User: The target is an arsenate reductase-like glutaredoxin family protein from Negativicoccus succinicivorans.

Its sequence: MIQIIGTKKNRATQHALRFFKERRITFQWRDLTEKGLSRGELENIRSRLKTLPLDRESKAFRAAVRPGESFDPLTLALQEPLVLELPIVRTKTQVASGMAPERWQEMAREEAK

The starting minibinder, 84 residues long: SPGETPREILRRVLREIREFRKGPASAAEVRRFAASLMEQVERAIRRIGPASLMTIFWALHDVYVTGNPAELKEVEDAIEKHLQ

The two are predicted to dock like this:
Amino acid sequence: MIQIIGTKKNRATQHALRFFKERRITFQWRDLTEKGLSRGELENIRSRLKTLPLDRESKAFRAAVRPGESFDPLTLALQEPLVLELPIVRTKTQVASGMAPERWQEMAREEAK
Amino acid sequence: SPGETPREILRRVLREIREFRKGPASAAEVRRFAASLMEQVERAIRRIGPASLMTIFWALHDVYVTGNPAELKEVEDAIEKHLQ
Repeated sequence: MIQIIGTKKNRATQHALRFFKERRITFQWRDLTEKGLSRGELENIRSRLKTLPLDRESKAFRAAVRPGESFDPLTLALQEPLVLELPIVRTKTQVASGMAPERWQEMAREEAK
Repeated sequence: SPGETPREILRRVLREIREFRKGPASAAEVRRFAASLMEQVERAIRRIGPASLMTIFWALHDVYVTGNPAELKEVEDAIEKHLQ
């Protein structure tokens, strides 16, 4: 099972969508502009990656967090999921964030088994 | 189940969810229930592969991760939408 979470305007998300389509690997597409992430989803992402992957250079992050301001990453991503480093790609056992084609290859191989 | 169509699988899963929701459940019970349905749905996806079952698989995965019985309503709604 492959799930791709991101936005259609995000370049890394576009690369991930193309990567799995070209390999004829079935996936669920999740558009963050339509529906945010639940606490359970964010906890899974954080657990697998050891951190919640934030894109601190994104427009969403800079709009939500002033320089030097403290914040809770989980609360922030619950309110504004576009602060995440996109795409988030999940299998039952793995999570990848951002432009991660080597990780996508490992995920594709896992799903072929 | 061998020989079930995707719609038959969705109807059966919907019935199981509705029955489970009739009583109270701990987070551990919700997780075990969601995991069992995920295994059934995953086996069906590997056999027949429809996109509607993948949507239900990931909805069940979210329930499994949280253990929150209220999120089963979202799975019901997703199934009902696919059956329309």

What is the site like?

Reply: It spans strands, loops and a helix, mixing the target's hydrophobic Met1 and Ile2 with polar and charged residues such as Asn44, Arg90 and Lys92. The complexes are computer models, so every binding outcome is predicted rather than measured. Each round makes swaps in the parent, the best binder so far.

User: The first round puts phenylalanine in place of Thr55, arginine in place of His61 and methionine in place of Asp62. On the target, threonine grazes Gln28, histidine grazes Asn44 and Arg90, and aspartate salt-bridges Arg90 beside Glu41. Does this undermine the parent?

Reply: Yes, predicted binding falls sharply, with no reliable pose. Losing the salt bridge while adding positive charge near target Arg90 may contribute.

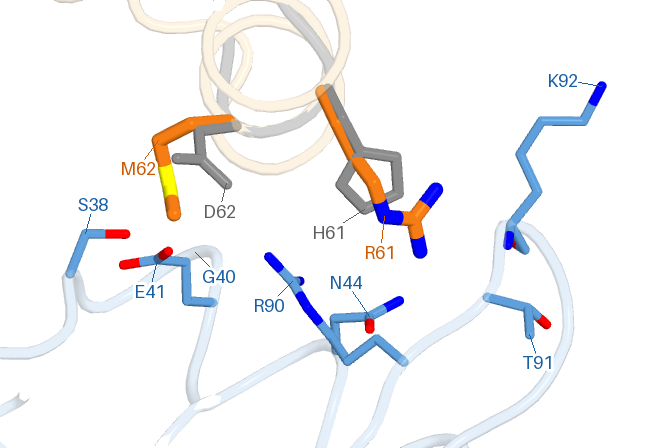
Methionine in place of Asp62 and arginine in place of His61, overlaid on the parent's pose, with old side chains gray, new ones orange and target residues, including Arg90, blue. Here and below, any dashes link polar atoms that lie close in one sampled model; the discussion ignores those that don't recur across predictions.

User: Binder Glu74 has no steady target contact. How does aspartate in its place change binding?

Reply: Predicted binding stays about level, so the parent stands. The shorter acid finds no lasting partner either.

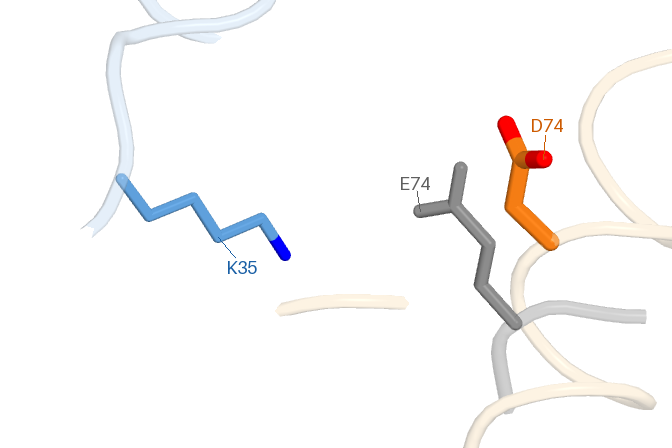
Aspartate in place of Glu74, with target Lys35.

User: Binder Met54 rests against target Met1, Thr26 and Phe27. Should isoleucine in its place go forward?

Reply: No, it is predicted to weaken binding. The binder's placement becomes uncertain, perhaps because a branched side chain fits this patch less well than flexible methionine.

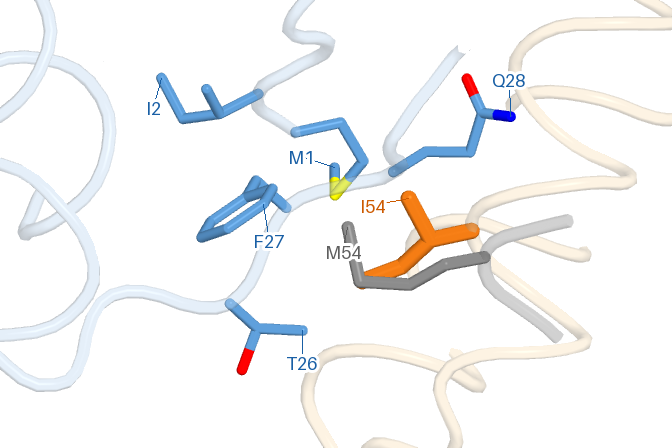
Isoleucine in place of Met54, with target Met1, Thr26 and Phe27.

User: Take alanine in place of Glu42, histidine in place of Phe57 and isoleucine in place of Val65. On the target, glutamate salt-bridges Lys92, phenylalanine meets Met1 and Lys92, and valine touches Asn44. Does the set hurt?

Reply: Yes, severely, in the prediction, and no convincing complex emerges. A lost charge pair or a more polar neighbor for target Met1 could matter, but no swap is isolated.

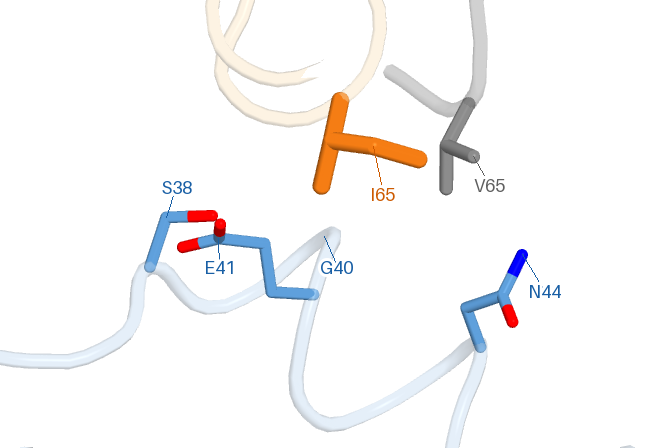
Isoleucine in place of Val65, with target Glu41 and Asn44.

User: With those same contacts at stake, what comes of asparagine in place of Glu42, tyrosine in place of Phe57 and alanine in place of Val65?

Reply: Predicted binding improves, making this the parent. Asn42 brushes target Met1, Tyr57 lies against it, and Ala65 still meets target Asn44. The salt bridge to target Lys92 disappears and binder Glu71 nears the like-charged target Glu43, so these contacts don't explain the gain.

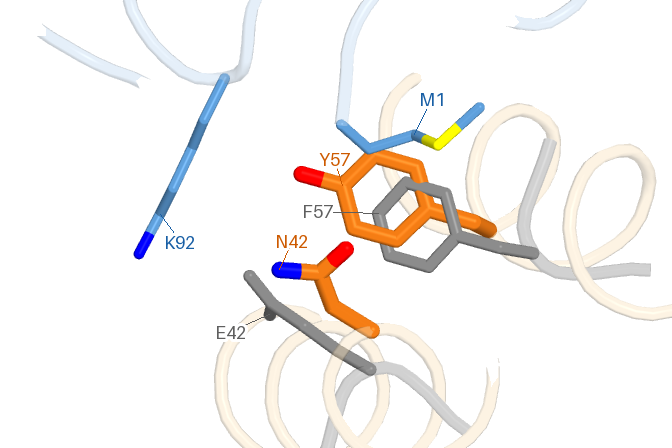
Tyrosine in place of Phe57 and asparagine in place of Glu42, with target Met1 and Lys92.

User: Consider glutamine in place of Thr55, phenylalanine in place of Tyr57 and threonine in place of His61. Thr55 now hydrogen-bonds to target Gln28, Tyr57 contacts target Met1, and His61 hydrogen-bonds to the target's Asn44 and Lys92 backbone. Should these be kept?

Reply: No, expected binding is far weaker. There is no dependable pose to inspect, though disrupted hydrogen bonds are a plausible cause.

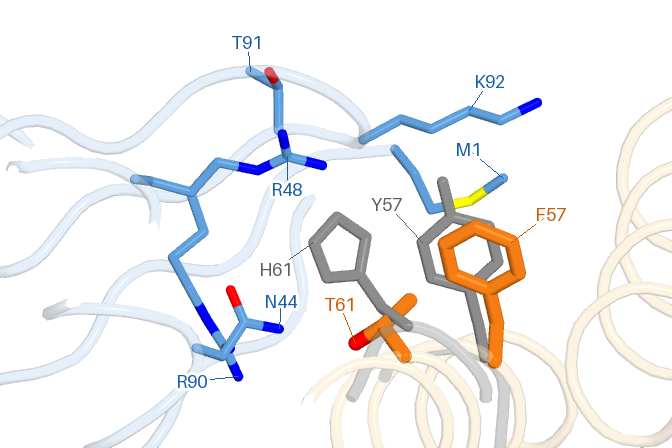
Threonine in place of His61 and phenylalanine in place of Tyr57, with target Met1, Asn44 and Lys92.

User: This round has asparagine in place of Met54, isoleucine in place of Trp58 and glutamate in place of Ala65. On the target, methionine touches Met1 and Gln28, alanine touches Asn44, and tryptophan spans Met1, Ile2, Gln3, Gln28, Arg90 and Thr91. Does binding suffer?

Reply: Yes, computed binding drops steeply, and the pose is unresolved. Isoleucine probably cannot cover what tryptophan does, and the polar swaps may add to the cost.

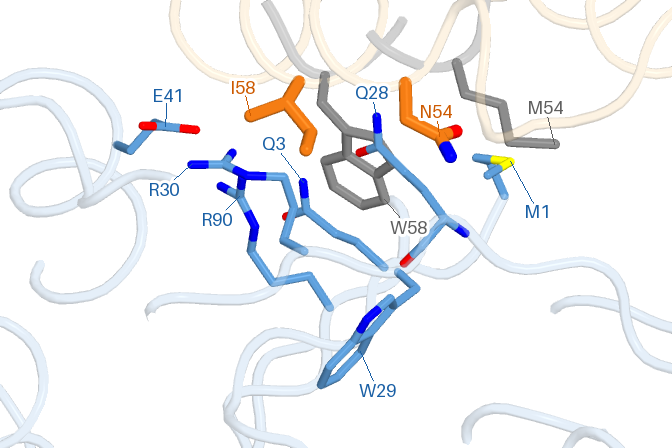
Isoleucine in place of Trp58 and asparagine in place of Met54, overlaid on the parent's pose, with target Met1, Gln28 and Arg90.

User: Binder Tyr57 leans on target Met1. What does phenylalanine in its place do alone?

Reply: It erodes predicted binding. The ring still meets target Met1, so the contacts leave unclear why the hydroxyl helps in this parent.

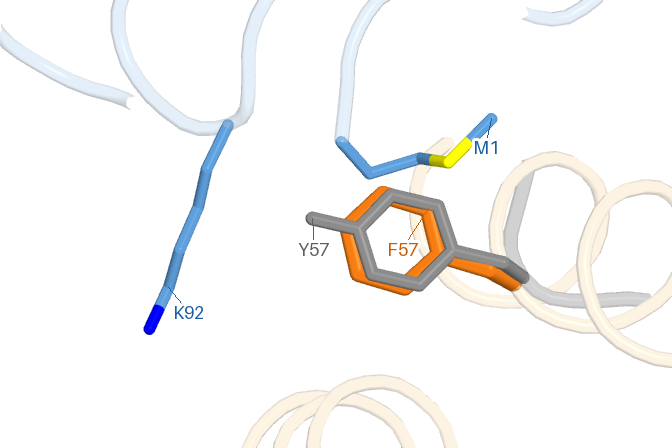
Phenylalanine in place of Tyr57, with target Met1 and Lys92.

User: Binder Met54 sits against target Met1 and Gln28. Does leucine in its place belong in affinity maturation?

Reply: No, it is predicted to bind far worse, with no trustworthy placement. As with isoleucine, hydrophobicity seems insufficient, and methionine's unbranched reach may be what fits.

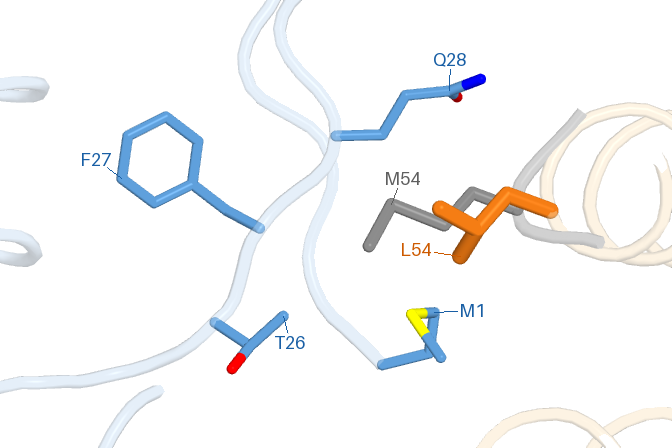
Leucine in place of Met54, with target Met1 and Gln28.

User: Binder His61 hydrogen-bonds to the target's Asn44 and Lys92 backbone. Does phenylalanine in its place undercut the parent?

Reply: Yes, the predicted loss is large. Phenylalanine touches both residues but cannot hydrogen-bond, suggesting that this position needs polar atoms. Binder Met54 gains contact with target Thr26, but binder Thr55 loses its bond to target Gln28, and binder Asp62 loses its bond to target Asn44 and its packing against Glu41.

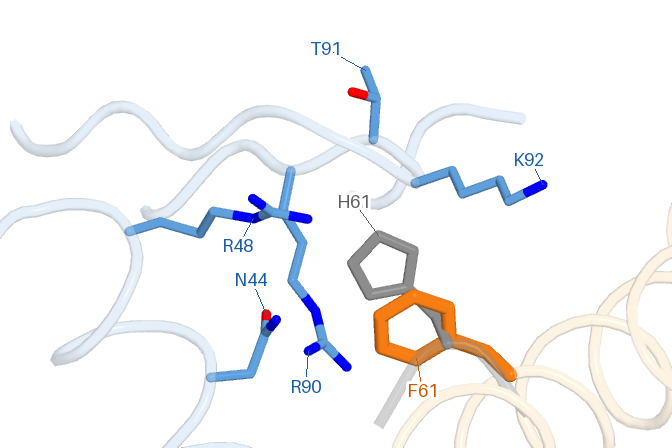
Phenylalanine in place of His61, with target Asn44 and Lys92.

User: Take asparagine in place of Thr55, threonine in place of Trp58 and tyrosine in place of Ala65. On the target, the old residues respectively bond to Gln28, cover the patch around Ile2 and Arg90, and touch Asn44. How does binding respond?

Reply: It falls greatly in the prediction, and no clear pose remains. Removing the broad aromatic ring is a likely contributor, though the effects can't be separated.

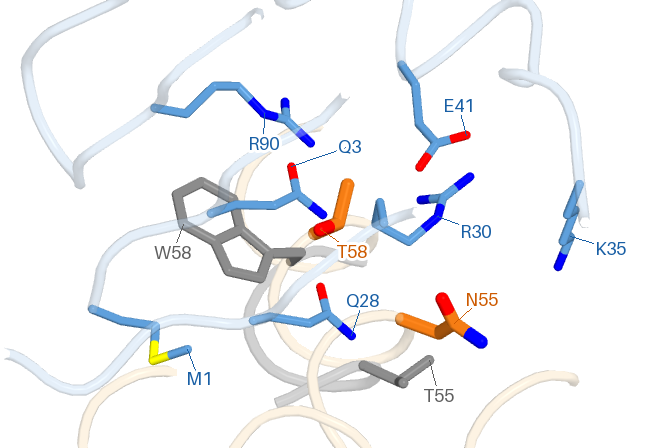
Threonine in place of Trp58 and asparagine in place of Thr55, overlaid on the parent's pose, with target Gln3, Gln28 and Arg90.

User: What about phenylalanine in place of Tyr57, valine in place of Ala65 and tyrosine in place of Glu71? The old residues lie by target Met1, Asn44 and the like-charged Glu43, respectively. Should the set advance?

Reply: Yes, it is predicted to boost binding and becomes the parent. On the target, phenylalanine keeps Met1, valine reaches Arg48 as well as Asn44, and the new tyrosine lies across Arg39, Gly40 and Glu43. Binder Thr66 also meets target Glu43, and binder Glu74 hydrogen-bonds to target Ser38. Trading repulsion for packing along the target helix may outweigh any cost of phenylalanine, but no single swap can be credited.

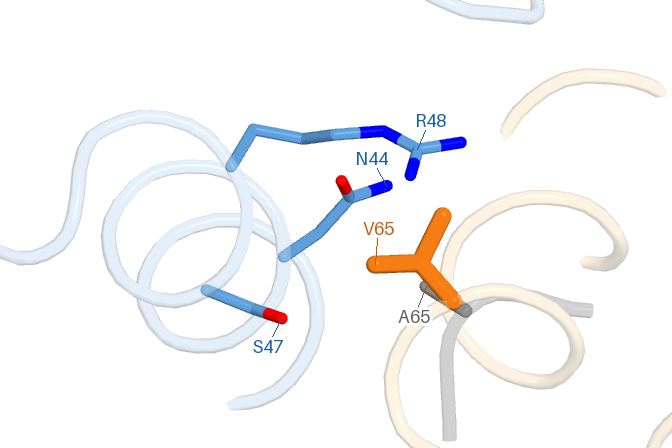
Valine in place of Ala65, with target Asn44, Ser47 and Arg48.

User: This round puts glycine in place of Ser52, arginine in place of His61 and methionine in place of Asp62. Serine has no steady partner, and histidine makes the same hydrogen bonds. Aspartate touches the target's Gly40 and Glu41, bonds to Asn44 and salt-bridges Arg90. Does this set the parent back?

Reply: Yes, modelled binding is much poorer, without a credible pose. The arginine and methionine pair again accompanies a large loss, probably by dismantling the polar network.

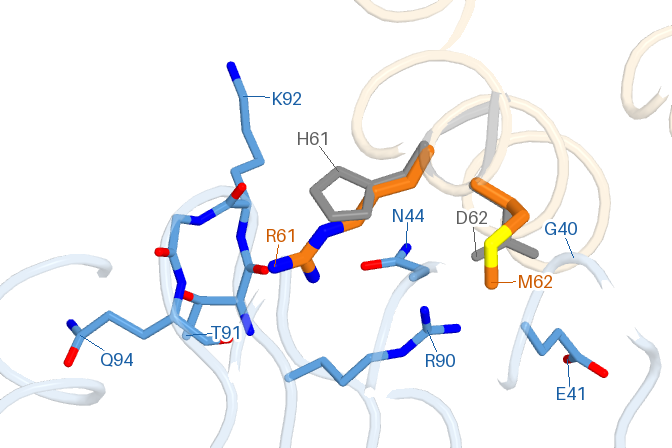
Arginine in place of His61 and methionine in place of Asp62, overlaid on the parent's pose, with target Asn44, Arg90 and Lys92.

User: Consider glycine in place of Phe57, glutamate in place of Asp62 and arginine in place of Glu74. On the target, phenylalanine covers Met1, aspartate holds Asn44 and Arg90, and the old glutamate bonds to Ser38 and the Gly40 backbone. What is the effect?

Reply: Predicted binding erodes badly, leaving the placement uncertain. Glycine removes a ring and may loosen the helix, while the longer side chains may misplace their charges.

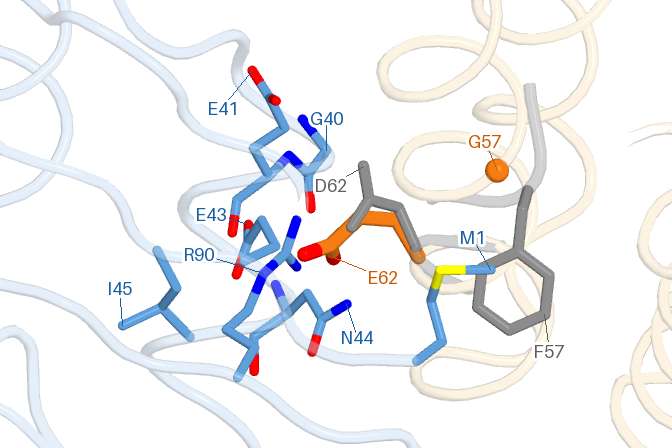
Glutamate in place of Asp62 and glycine in place of Phe57, overlaid on the parent's pose, with target Met1, Asn44 and Arg90.

User: Take isoleucine in place of Val30, phenylalanine in place of Trp58 and glutamine in place of His61. Valine has no stable contact, tryptophan covers target Met1, Ile2, Gln3, Arg90 and Thr91, and histidine bonds to target Asn44 and Lys92. Are these worth including?

Reply: They are optional, since predicted binding is about the same, and the parent stays. Phenylalanine covers the same residues, glutamine bonds to the target's Asn44 and the backbone of Thr91 and Lys92, and binder Asn42 settles against target Met1. Ile30 finds no partner. Both interface swaps seem to preserve the chemistry that matters.

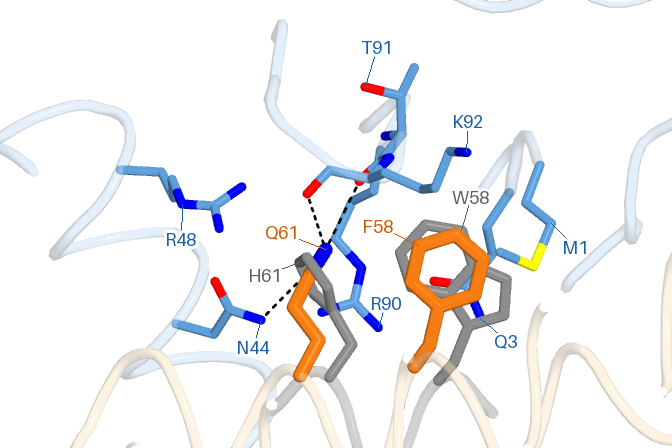
Phenylalanine in place of Trp58 and glutamine in place of His61, with target Asn44, Arg90 and Thr91.

User: Binder Glu39 lacks a steady target contact. Does lysine in its place do harm?

Reply: No, it is predicted to keep pace, and the parent is retained. Lysine makes no lasting contact either, probably why reversing the charge matters little.

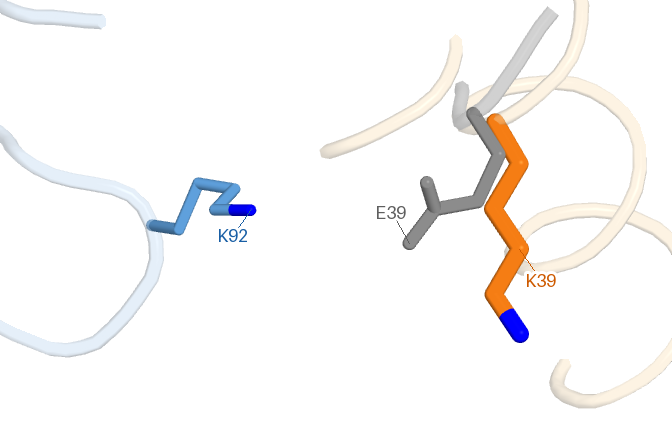
Lysine in place of Glu39, with target Lys92.

User: This round has glutamate in place of Trp58, histidine in place of Val65 and aspartate in place of Glu74. On the target, the old residues respectively cover the Ile2 patch, touch Asn44 and Arg48, and bond to Ser38 and Gly40. How does binding change?

Reply: It is expected to be far weaker, and no reliable arrangement appears. Putting a charge where an aromatic ring packs is a likely cause, though not an isolated one.

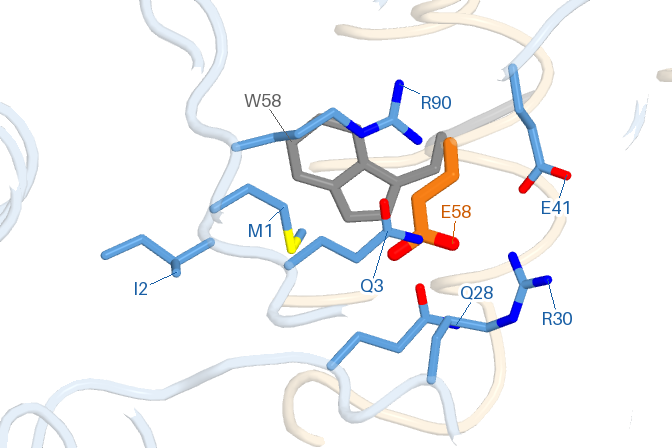
Glutamate in place of Trp58, overlaid on the parent's pose, with target Met1, Ile2 and Arg90.

User: Binder Glu74 hydrogen-bonds to the target's Ser38 and Gly40 backbone. Should aspartate in its place go forward alone?

Reply: Yes, predicted binding improves, and this becomes the parent. Asp74 only skims target Ser38, so the contacts don't account for the gain. The same swap is neutral in the starting design, suggesting that its value depends on its surroundings.

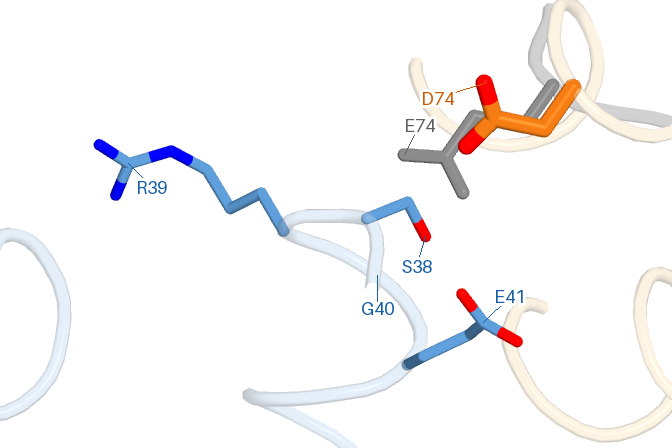
Aspartate in place of Glu74, with target Ser38 and Gly40.

User: Which design comes out best overall?

Reply: This parent, which is predicted to bind far better than the start. It carries asparagine in place of Glu42, tyrosine in place of Glu71 and aspartate in place of Glu74, with Phe57 and Val65 restored.

Its sequence: SPGETPREILRRVLREIREFRKGPASAAEVRRFAASLMEQVNRAIRRIGPASLMTIFWALHDVYVTGNPAYLKDVEDAIEKHLQ

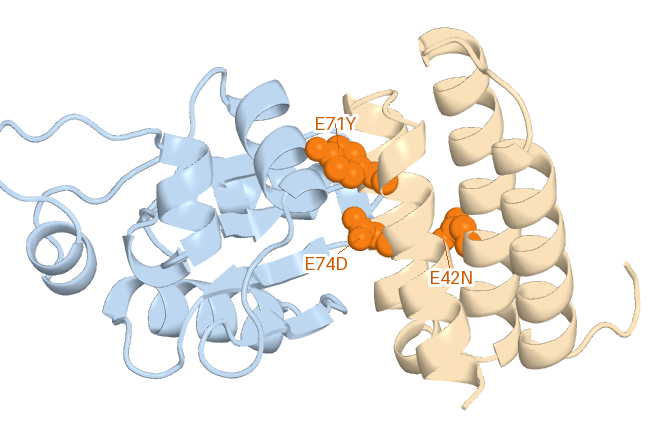
The whole final complex, with the target pale blue, the binder pale orange and side chains that differ from the start as orange spheres.

User: What does this target want from a binder?

Reply: The predictions favor an interface carried by the binder's third helix. Around target Met1, they favor methionine at binder position 54 and aromatic rings at 57 and 58, with Ile45 alongside. The polar side calls for hydrogen bonding at 61, from histidine or apparently glutamine, and aspartate at 62 facing target Asn44 and Arg90. Binder Thr55 bonds to target Gln28, and a small nonpolar residue suits 65. On the fourth helix, the best design pairs Asp74 with Tyr71, which lies against target Glu43.

The predictions argue most directly against branched side chains at 54 and a nonpolar ring at 61. Losing the aromatic at 58 or replacing Asp62 also looks best avoided, though that evidence comes only from combined swaps.